The starting design is a nanobody modelled against chorismate mutase from Spirochaetota, sitting across a helical segment and the loops nearby. None of these binders has been made or assayed, so every structure and binding effect is a prediction.

Target sequence: MKNSQRLYGIRGAVCVSDTEEDMQEKVSTLYETILSKNNLREDDIVSIQFTLTKDITSANPAAVLRKASWASDVPLFCALEPDIIGSLPFVVRILITAYLDKKPIPVYLHGAEVLRRDLIQ

Starting nanobody: QVQLQESGGGLVQAGGSLRLSCAASGSTISDYSIGWYRQAPGKEREFVAAINDDGFTLYADSVKGRFTISRDNAKNTVYLQMNSLKPEDTAVYYCAVLDPELDTFKYWGQGTQVTVSS

Numbering runs sequentially along each chain, with no antibody scheme. The binder's CDR1 and CDR2 meet the target from Gly111 to Val114, where Ser33 and Asn52 hydrogen-bond to the backbone. CDR3 touches the target's Leu115 and Arg117, and its Asp103 forms salt bridges with Arg11 and Arg93. The target loop from Ile84 to Pro89 lies against the binder's Thr104 and Phe105 and the framework residues Tyr37, Phe47 and Trp108. Each trial edits the running best, initially this design, and is compared with it.

Trial 1 is Tyr32Phe, at a CDR1 residue with no steady target contact. Predicted binding is essentially unchanged. Phenylalanine makes no steady contact either, so the hydroxyl seems dispensable here.

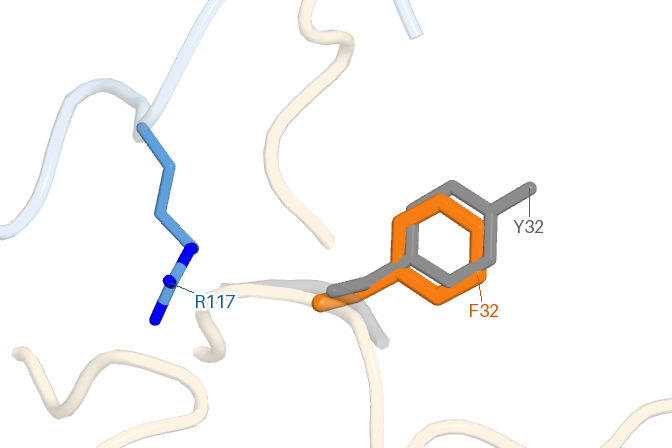
Tyr32Phe near target Arg117, with the old side chain gray, the new one orange and target residues blue. Here and below, any dashes link polar atoms that lie close in one sampled model; the text goes by what most predictions agree on, which may be fewer bonds.

Trial 2, Leu98Asp, replaces a CDR3 leucine resting against the target's Leu115. The predicted effect is negative. Aspartate loses Leu115 and only grazes Arg117, probably a poor exchange for a hydrophobic contact.

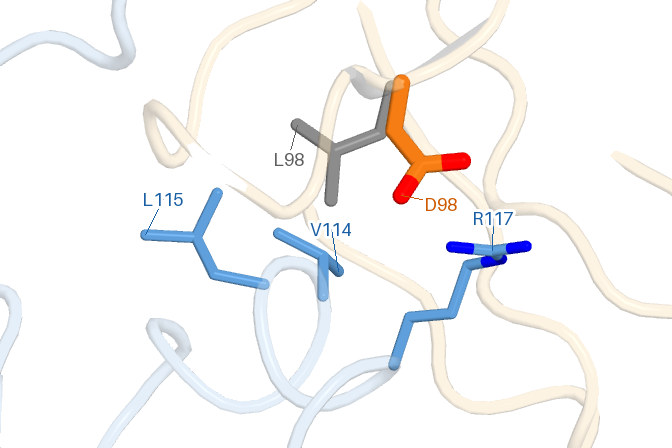
Leu98Asp with target Val114, Leu115 and Arg117.

Trial 3 is Asn52Asp in CDR2, where the asparagine hydrogen-bonds to the target's Glu113 backbone and touches Val114. Predicted binding is reduced. Asp52 keeps Val114, and both it and the binder's Asp54 gain salt bridges to Arg116, but the backbone bond disappears. Aspartate lacks the amide's hydrogen-bond donor, which may matter more than the added charge pairing.

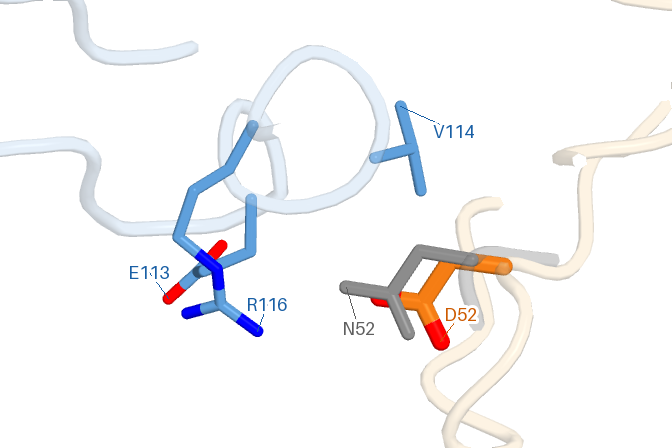
Asn52Asp with target Glu113, Val114 and Arg116.

Trial 4 combines Ala50Val + Phe56Leu + Leu58Thr + Pro100Leu. The three CDR2 residues all touch the target's Val114, with Phe56 also on Gly111 and Glu113 and Leu58 on Leu88 and Gly111. Pro100 in CDR3 meets Arg117. Predicted binding is greatly reduced. The nanobody adopts a different pose, with Val50 at the target's Cys15, Leu56 at His110 and Ala112, Thr58 at Val16 and Lys26, and Leu100 among Leu88, Val91, Arg93 and Tyr108. No single edit can be blamed for the move.

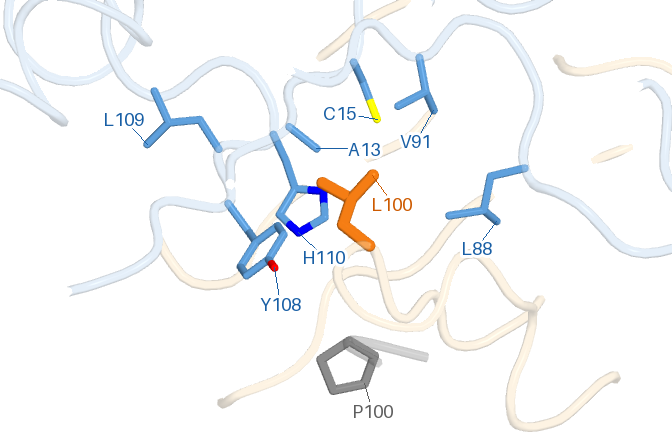
Pro100Leu, with the old binder laid onto the new pose, near target Leu88, Val91, Tyr108 and His110.

Trial 5 is Ser33Lys + Asp53Gln + Thr104Asp + Phe105Val. Ser33 bonds to the target's Val114 backbone, while Asp53 has no steady partner. Thr104 touches Ile84, Gly86 and Ser87, and Phe105 lies on Gly86 and Leu88, bonding backbone to backbone with Gly86. The predicted effect is strongly negative. The complex cannot be modelled reliably, perhaps because two parts of the interface are disturbed at once.

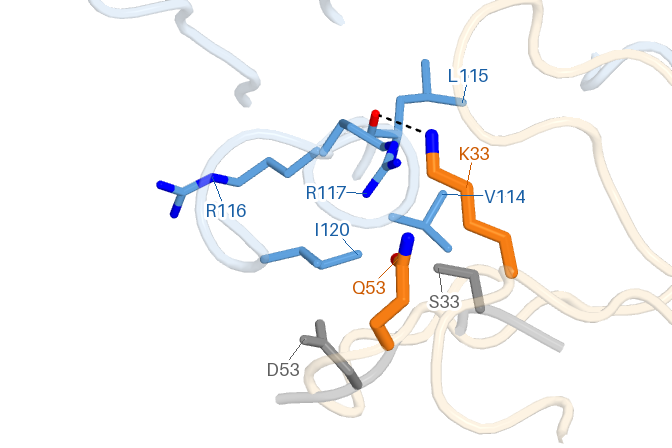
Ser33Lys and Asp53Gln with target Val114, Leu115, Arg116 and Arg117.

Trial 6 makes Asp31Glu + Tyr32Glu + Ser33Thr + Phe56Lys. The first two positions lack steady contacts, Ser33 holds the target's Val114 backbone, and Phe56 covers Gly111, Glu113 and Val114. Predicted binding is much reduced. No dependable pose emerges to explain why. Ser33 is replaced here and in trial 5, which makes it a suspect without isolating it.

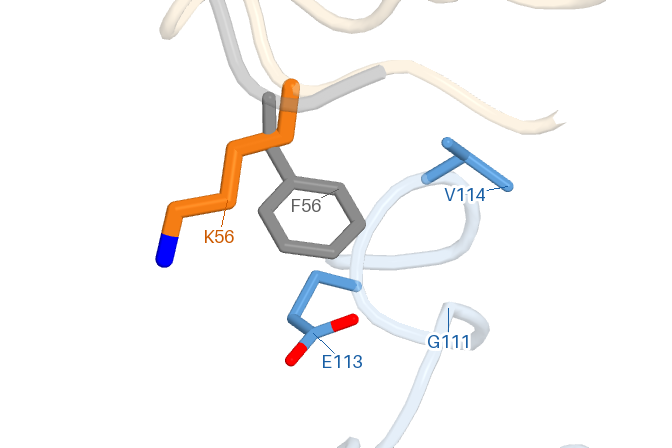
Phe56Lys with target Gly111, Glu113 and Val114.

Trial 7, Asp53Asn, neutralizes a CDR2 residue with no lasting hold on the target. The edit leaves predicted binding about the same. Asn53 gains a hydrogen bond to the target's Asp118 while the binder's Phe56 leaves Val114, and these changes may cancel.

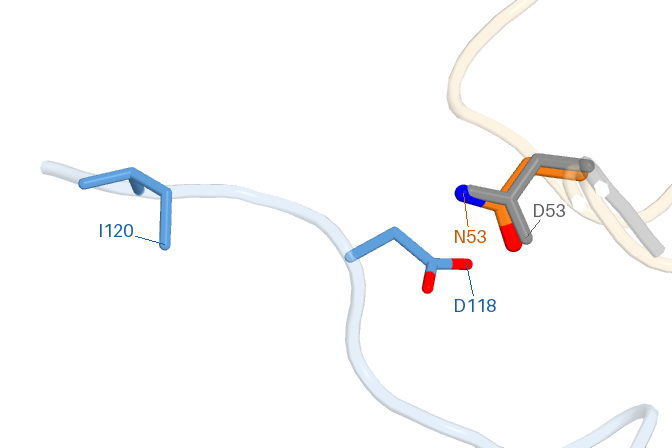
Asp53Asn with target Asp118 and Ile120.

Trial 8 is Asp31Ala + Ala50Met + Leu58Met + Thr104Leu. Asp31 has no steady partner, Ala50 and Leu58 share the target's Val114, Leu58 also meets Leu88 and Gly111, and Thr104 lies along Ile84, Gly86 and Ser87. The predicted effect is large and negative. Ala31 gains a backbone bond to the target's Arg117, Met50 adds Leu88, Met58 trades Val114 for Cys15, and Leu104 keeps only Ile84. Two neighbouring methionines may crowd the site, but the contacts do not settle it.

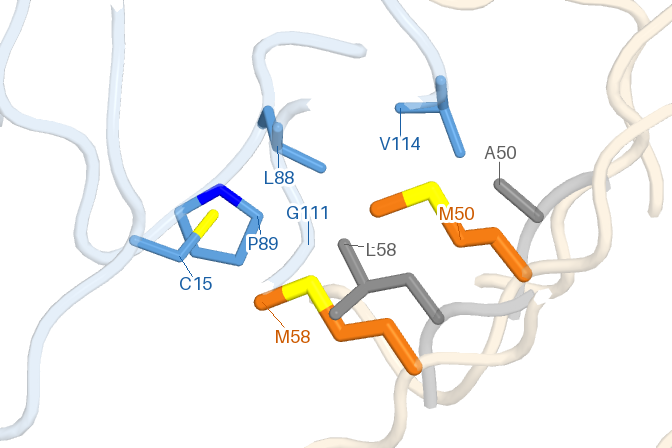
Leu58Met and Ala50Met with target Cys15, Leu88, Gly111 and Val114.

Trial 9 joins Tyr32Trp + Ala50Gly + Leu98Gln + Thr104Asn. Tyr32 has no steady contact, while the other three touch the target's Val114, Leu115 and Ile84 to Ser87 stretch, respectively. Together they reduce predicted binding. Trp32 reaches the target's Arg117 and Gln98 bonds to the Leu115 backbone, but Gly50 and Asn104 only skim the surface, and the binder's Asp103 loses its Arg93 salt bridge. The lost packing and charge pairing plausibly outweigh the gains.

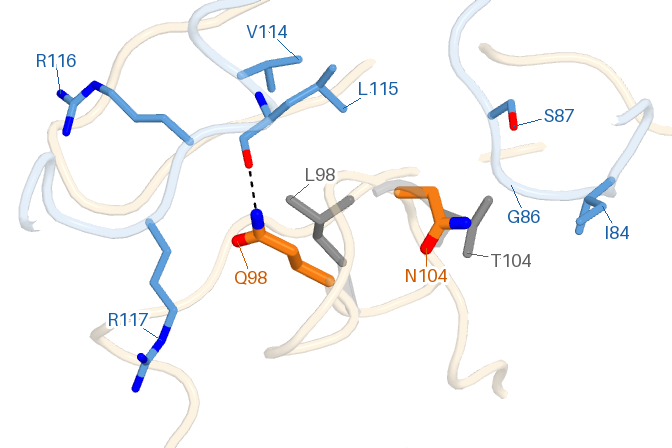
Thr104Asn and Leu98Gln with target Ile84, Gly86, Ser87 and Leu115.

Trial 10 is Asp103Glu, at the CDR3 residue that pairs with the target's Arg11 and Arg93 and touches Leu115. Predicted binding is improved, and this becomes the running best. Glutamate keeps the salt bridges and Leu115, and also lies against the target's Tyr108 and hydrogen-bonds to it. The extra methylene probably lets the carboxylate reach these partners together more easily. Elsewhere, the binder's Phe56 leaves Val114.

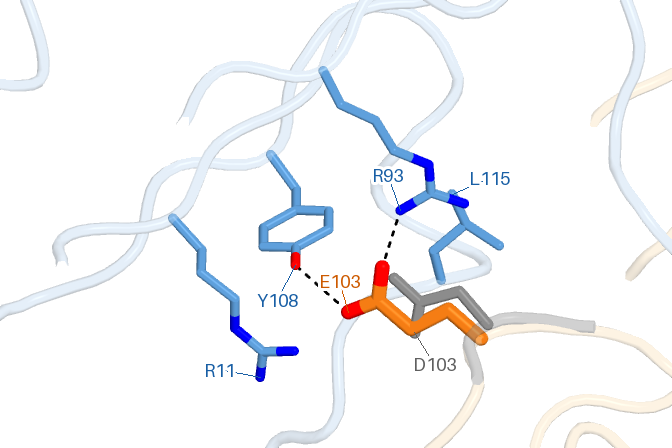
Asp103Glu with target Arg11, Arg93, Tyr108 and Leu115.

Trial 11, Leu102Phe, enlarges a CDR3 residue that makes no steady contact. There is no clear change in predicted binding. The ring finds no partner either, which likely explains the tolerance.

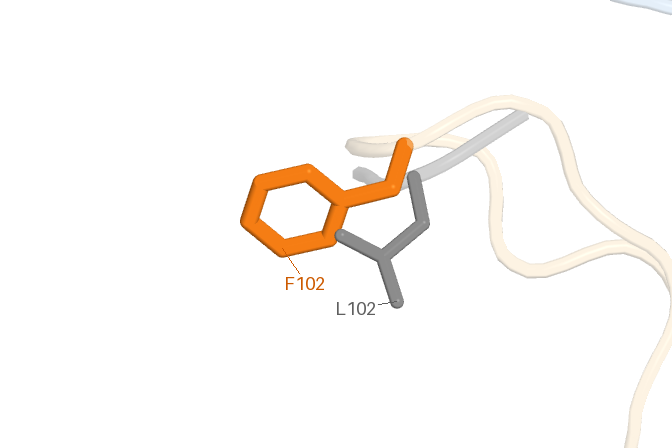
Leu102Phe, with no target residue close enough to be drawn.

Trial 12 is Phe56Asp, removing a CDR2 ring that now rests on the target's Gly111 and Glu113. Predicted binding holds steady. Aspartate touches only Glu113, suggesting that the ring adds little in this design.

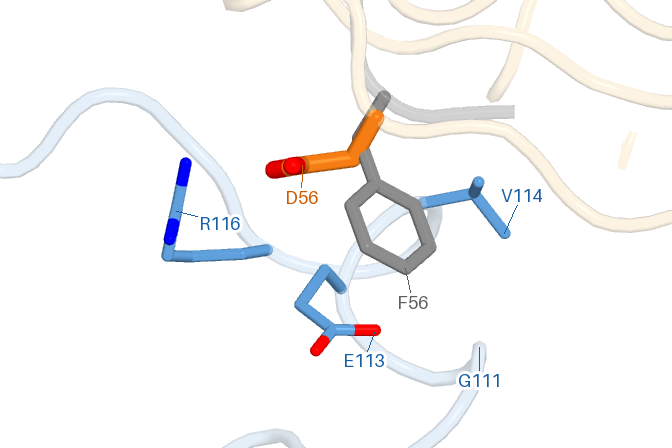
Phe56Asp with target Gly111, Glu113, Val114 and Arg116.

Trial 13, Phe56Glu, replaces the same ring on Gly111 and Glu113. The predicted effect is neutral. Glutamate forms a salt bridge with the target's Arg116 but also sits against the like-charged Glu113, so attraction and repulsion may balance.

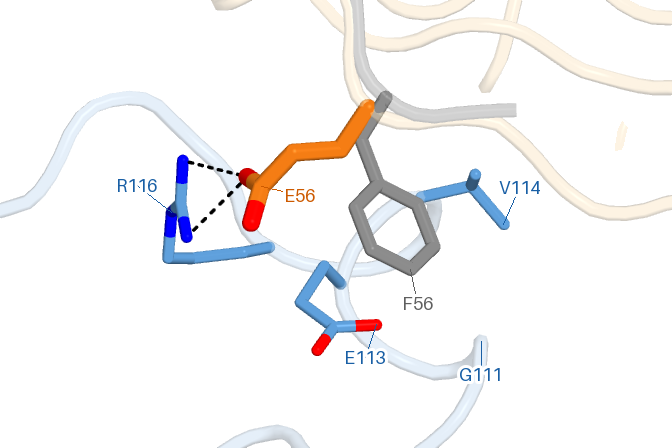
Phe56Glu with target Gly111, Glu113, Val114 and Arg116.

Trial 14 brings Ile34Val + Asp54Val + Leu58Asn + Thr104Ile. Ile34 has no steady contact, and Asp54 sits near the target's like-charged Asp118. Leu58 touches Leu88, Gly111 and Val114, while Thr104 now only brushes Gly86 and Ser87. The predicted effect is positive, and all four edits join Glu103 in the running best. Val34 stays out of contact and Val54 removes the charge opposite Asp118. Asn58 gives up Leu88 but bonds to the Gly111 backbone, and Ile104 settles against Ile84. Less repulsion, the new hydrogen bond and hydrophobic packing could each help, but their shares cannot be separated.

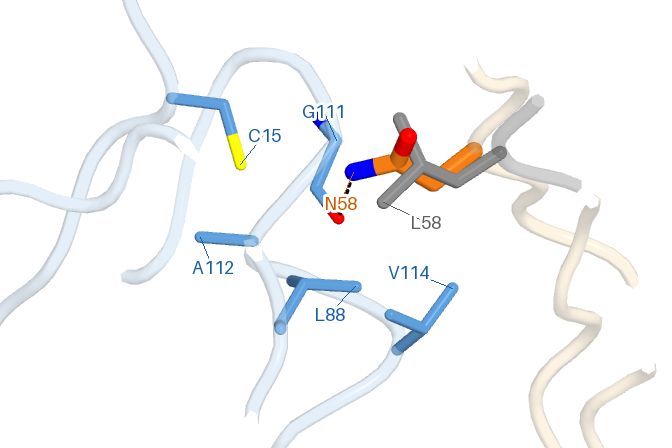
Leu58Asn with target Leu88, Gly111, Ala112 and Val114.

Trial 15 is Ala50Gly + Val54Ile + Ile104Thr + Phe105Trp. Ala50 touches the target's Val114, Val54 grazes Asp118, Ile104 meets Ile84, and Phe105 lies on Gly86 and bonds to its backbone. Predicted binding is sharply reduced. Trp105 still holds Gly86, but Gly50 scarcely reaches Val114, and Ile54 and Thr104 have no steady contacts. The binder's Tyr32 also loses a contact with Arg117 present in the running best. Thinner hydrophobic packing is a likely contributor.

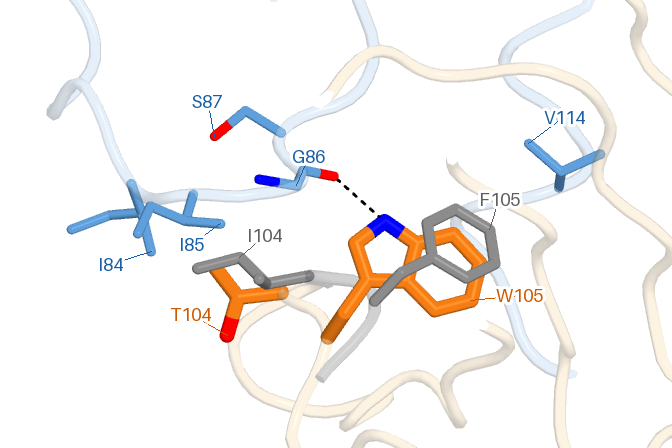
Phe105Trp and Ile104Thr with target Ile84, Gly86 and Ser87.

Trial 16 combines Thr57Pro + Leu98Ile + Pro100Ser + Ile104Ser. Thr57 in CDR2 lightly touches the target's Gly111 and Val114, and the CDR3 residues meet Leu115, Arg117 and Ile84, respectively. The set has a strongly negative predicted effect. The binder has no trustworthy placement. Moving prolines could reshape both loops, and serine offers Ile84 little nonpolar surface, but the cause is unresolved.

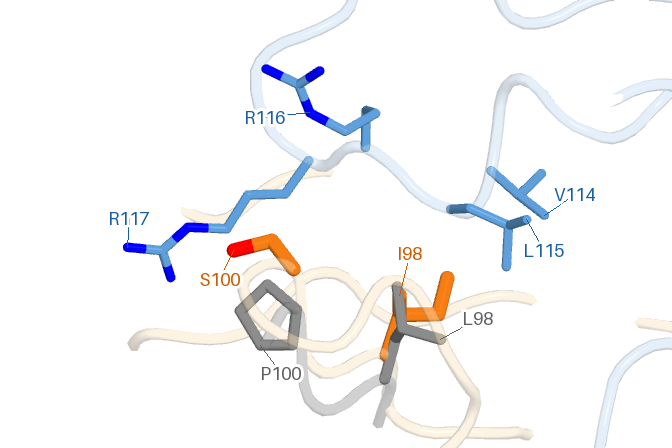
Leu98Ile and Pro100Ser with target Val114, Leu115, Arg116 and Arg117.

Trial 17 is Asn52Tyr, at the residue that lies against the target's Glu113 and bonds to its backbone. This edit greatly reduces predicted binding. No reliable pose is found. Tyrosine is probably too bulky to take the amide's place, and with trial 3 this suggests that the backbone bond matters.

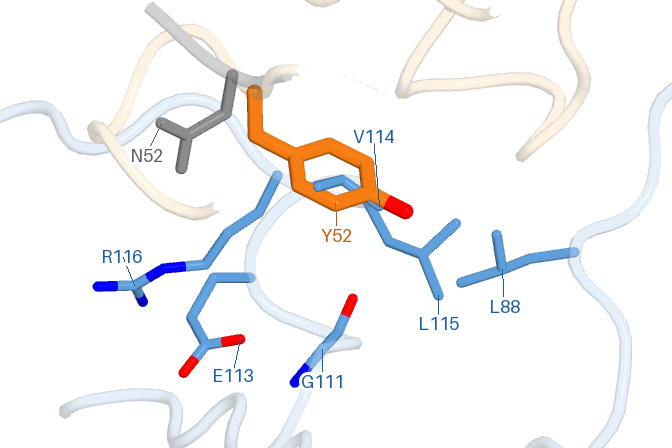
Asn52Tyr, laid onto the earlier design's pose, with target Glu113, Val114, Leu115 and Arg116.

The best design overall comes from trial 14 and carries Ile34Val + Asp54Val + Leu58Asn + Asp103Glu + Thr104Ile. Its predicted binding is greatly improved over the start, and its interface is modelled with confidence.

Final nanobody: QVQLQESGGGLVQAGGSLRLSCAASGSTISDYSVGWYRQAPGKEREFVAAINDVGFTNYADSVKGRFTISRDNAKNTVYLQMNSLKPEDTAVYYCAVLDPELEIFKYWGQGTQVTVSS

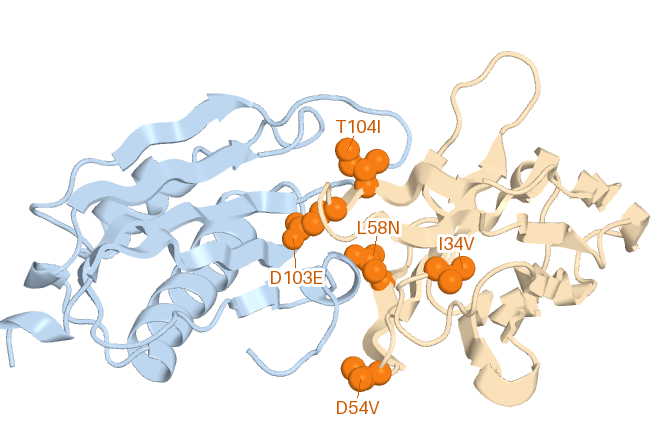
The final complex, with the target pale blue, the binder pale orange and side chains that differ from the start as orange spheres.

Against this target, the predictions favor glutamate at binder position 103, long enough to engage the target's Arg11, Arg93 and Tyr108 together. Single edits also support asparagine at 52 for the Glu113 backbone and a nonpolar leucine at 98 for Leu115. Asparagine at 58 for the Gly111 backbone, isoleucine at 104 for Ile84 and an uncharged residue at 54 near Asp118 are favored as a group, alongside Val34.

The binder's small Ser33 and Ala50 at Val114, Pro100 at Arg117 and Phe105 at Gly86 look worth keeping, though they are only ever changed in combination. Its framework residues Tyr37, Phe47 and Trp108 hold the Gly86 to Pro89 loop and are untested. Positions 32, 53, 56 and 102 tolerate the single edits tried. The predictions argue against aspartate at 52 or 98, a bulky ring at 52, and giving up a backbone hydrogen bond for a salt bridge to the target's Arg116.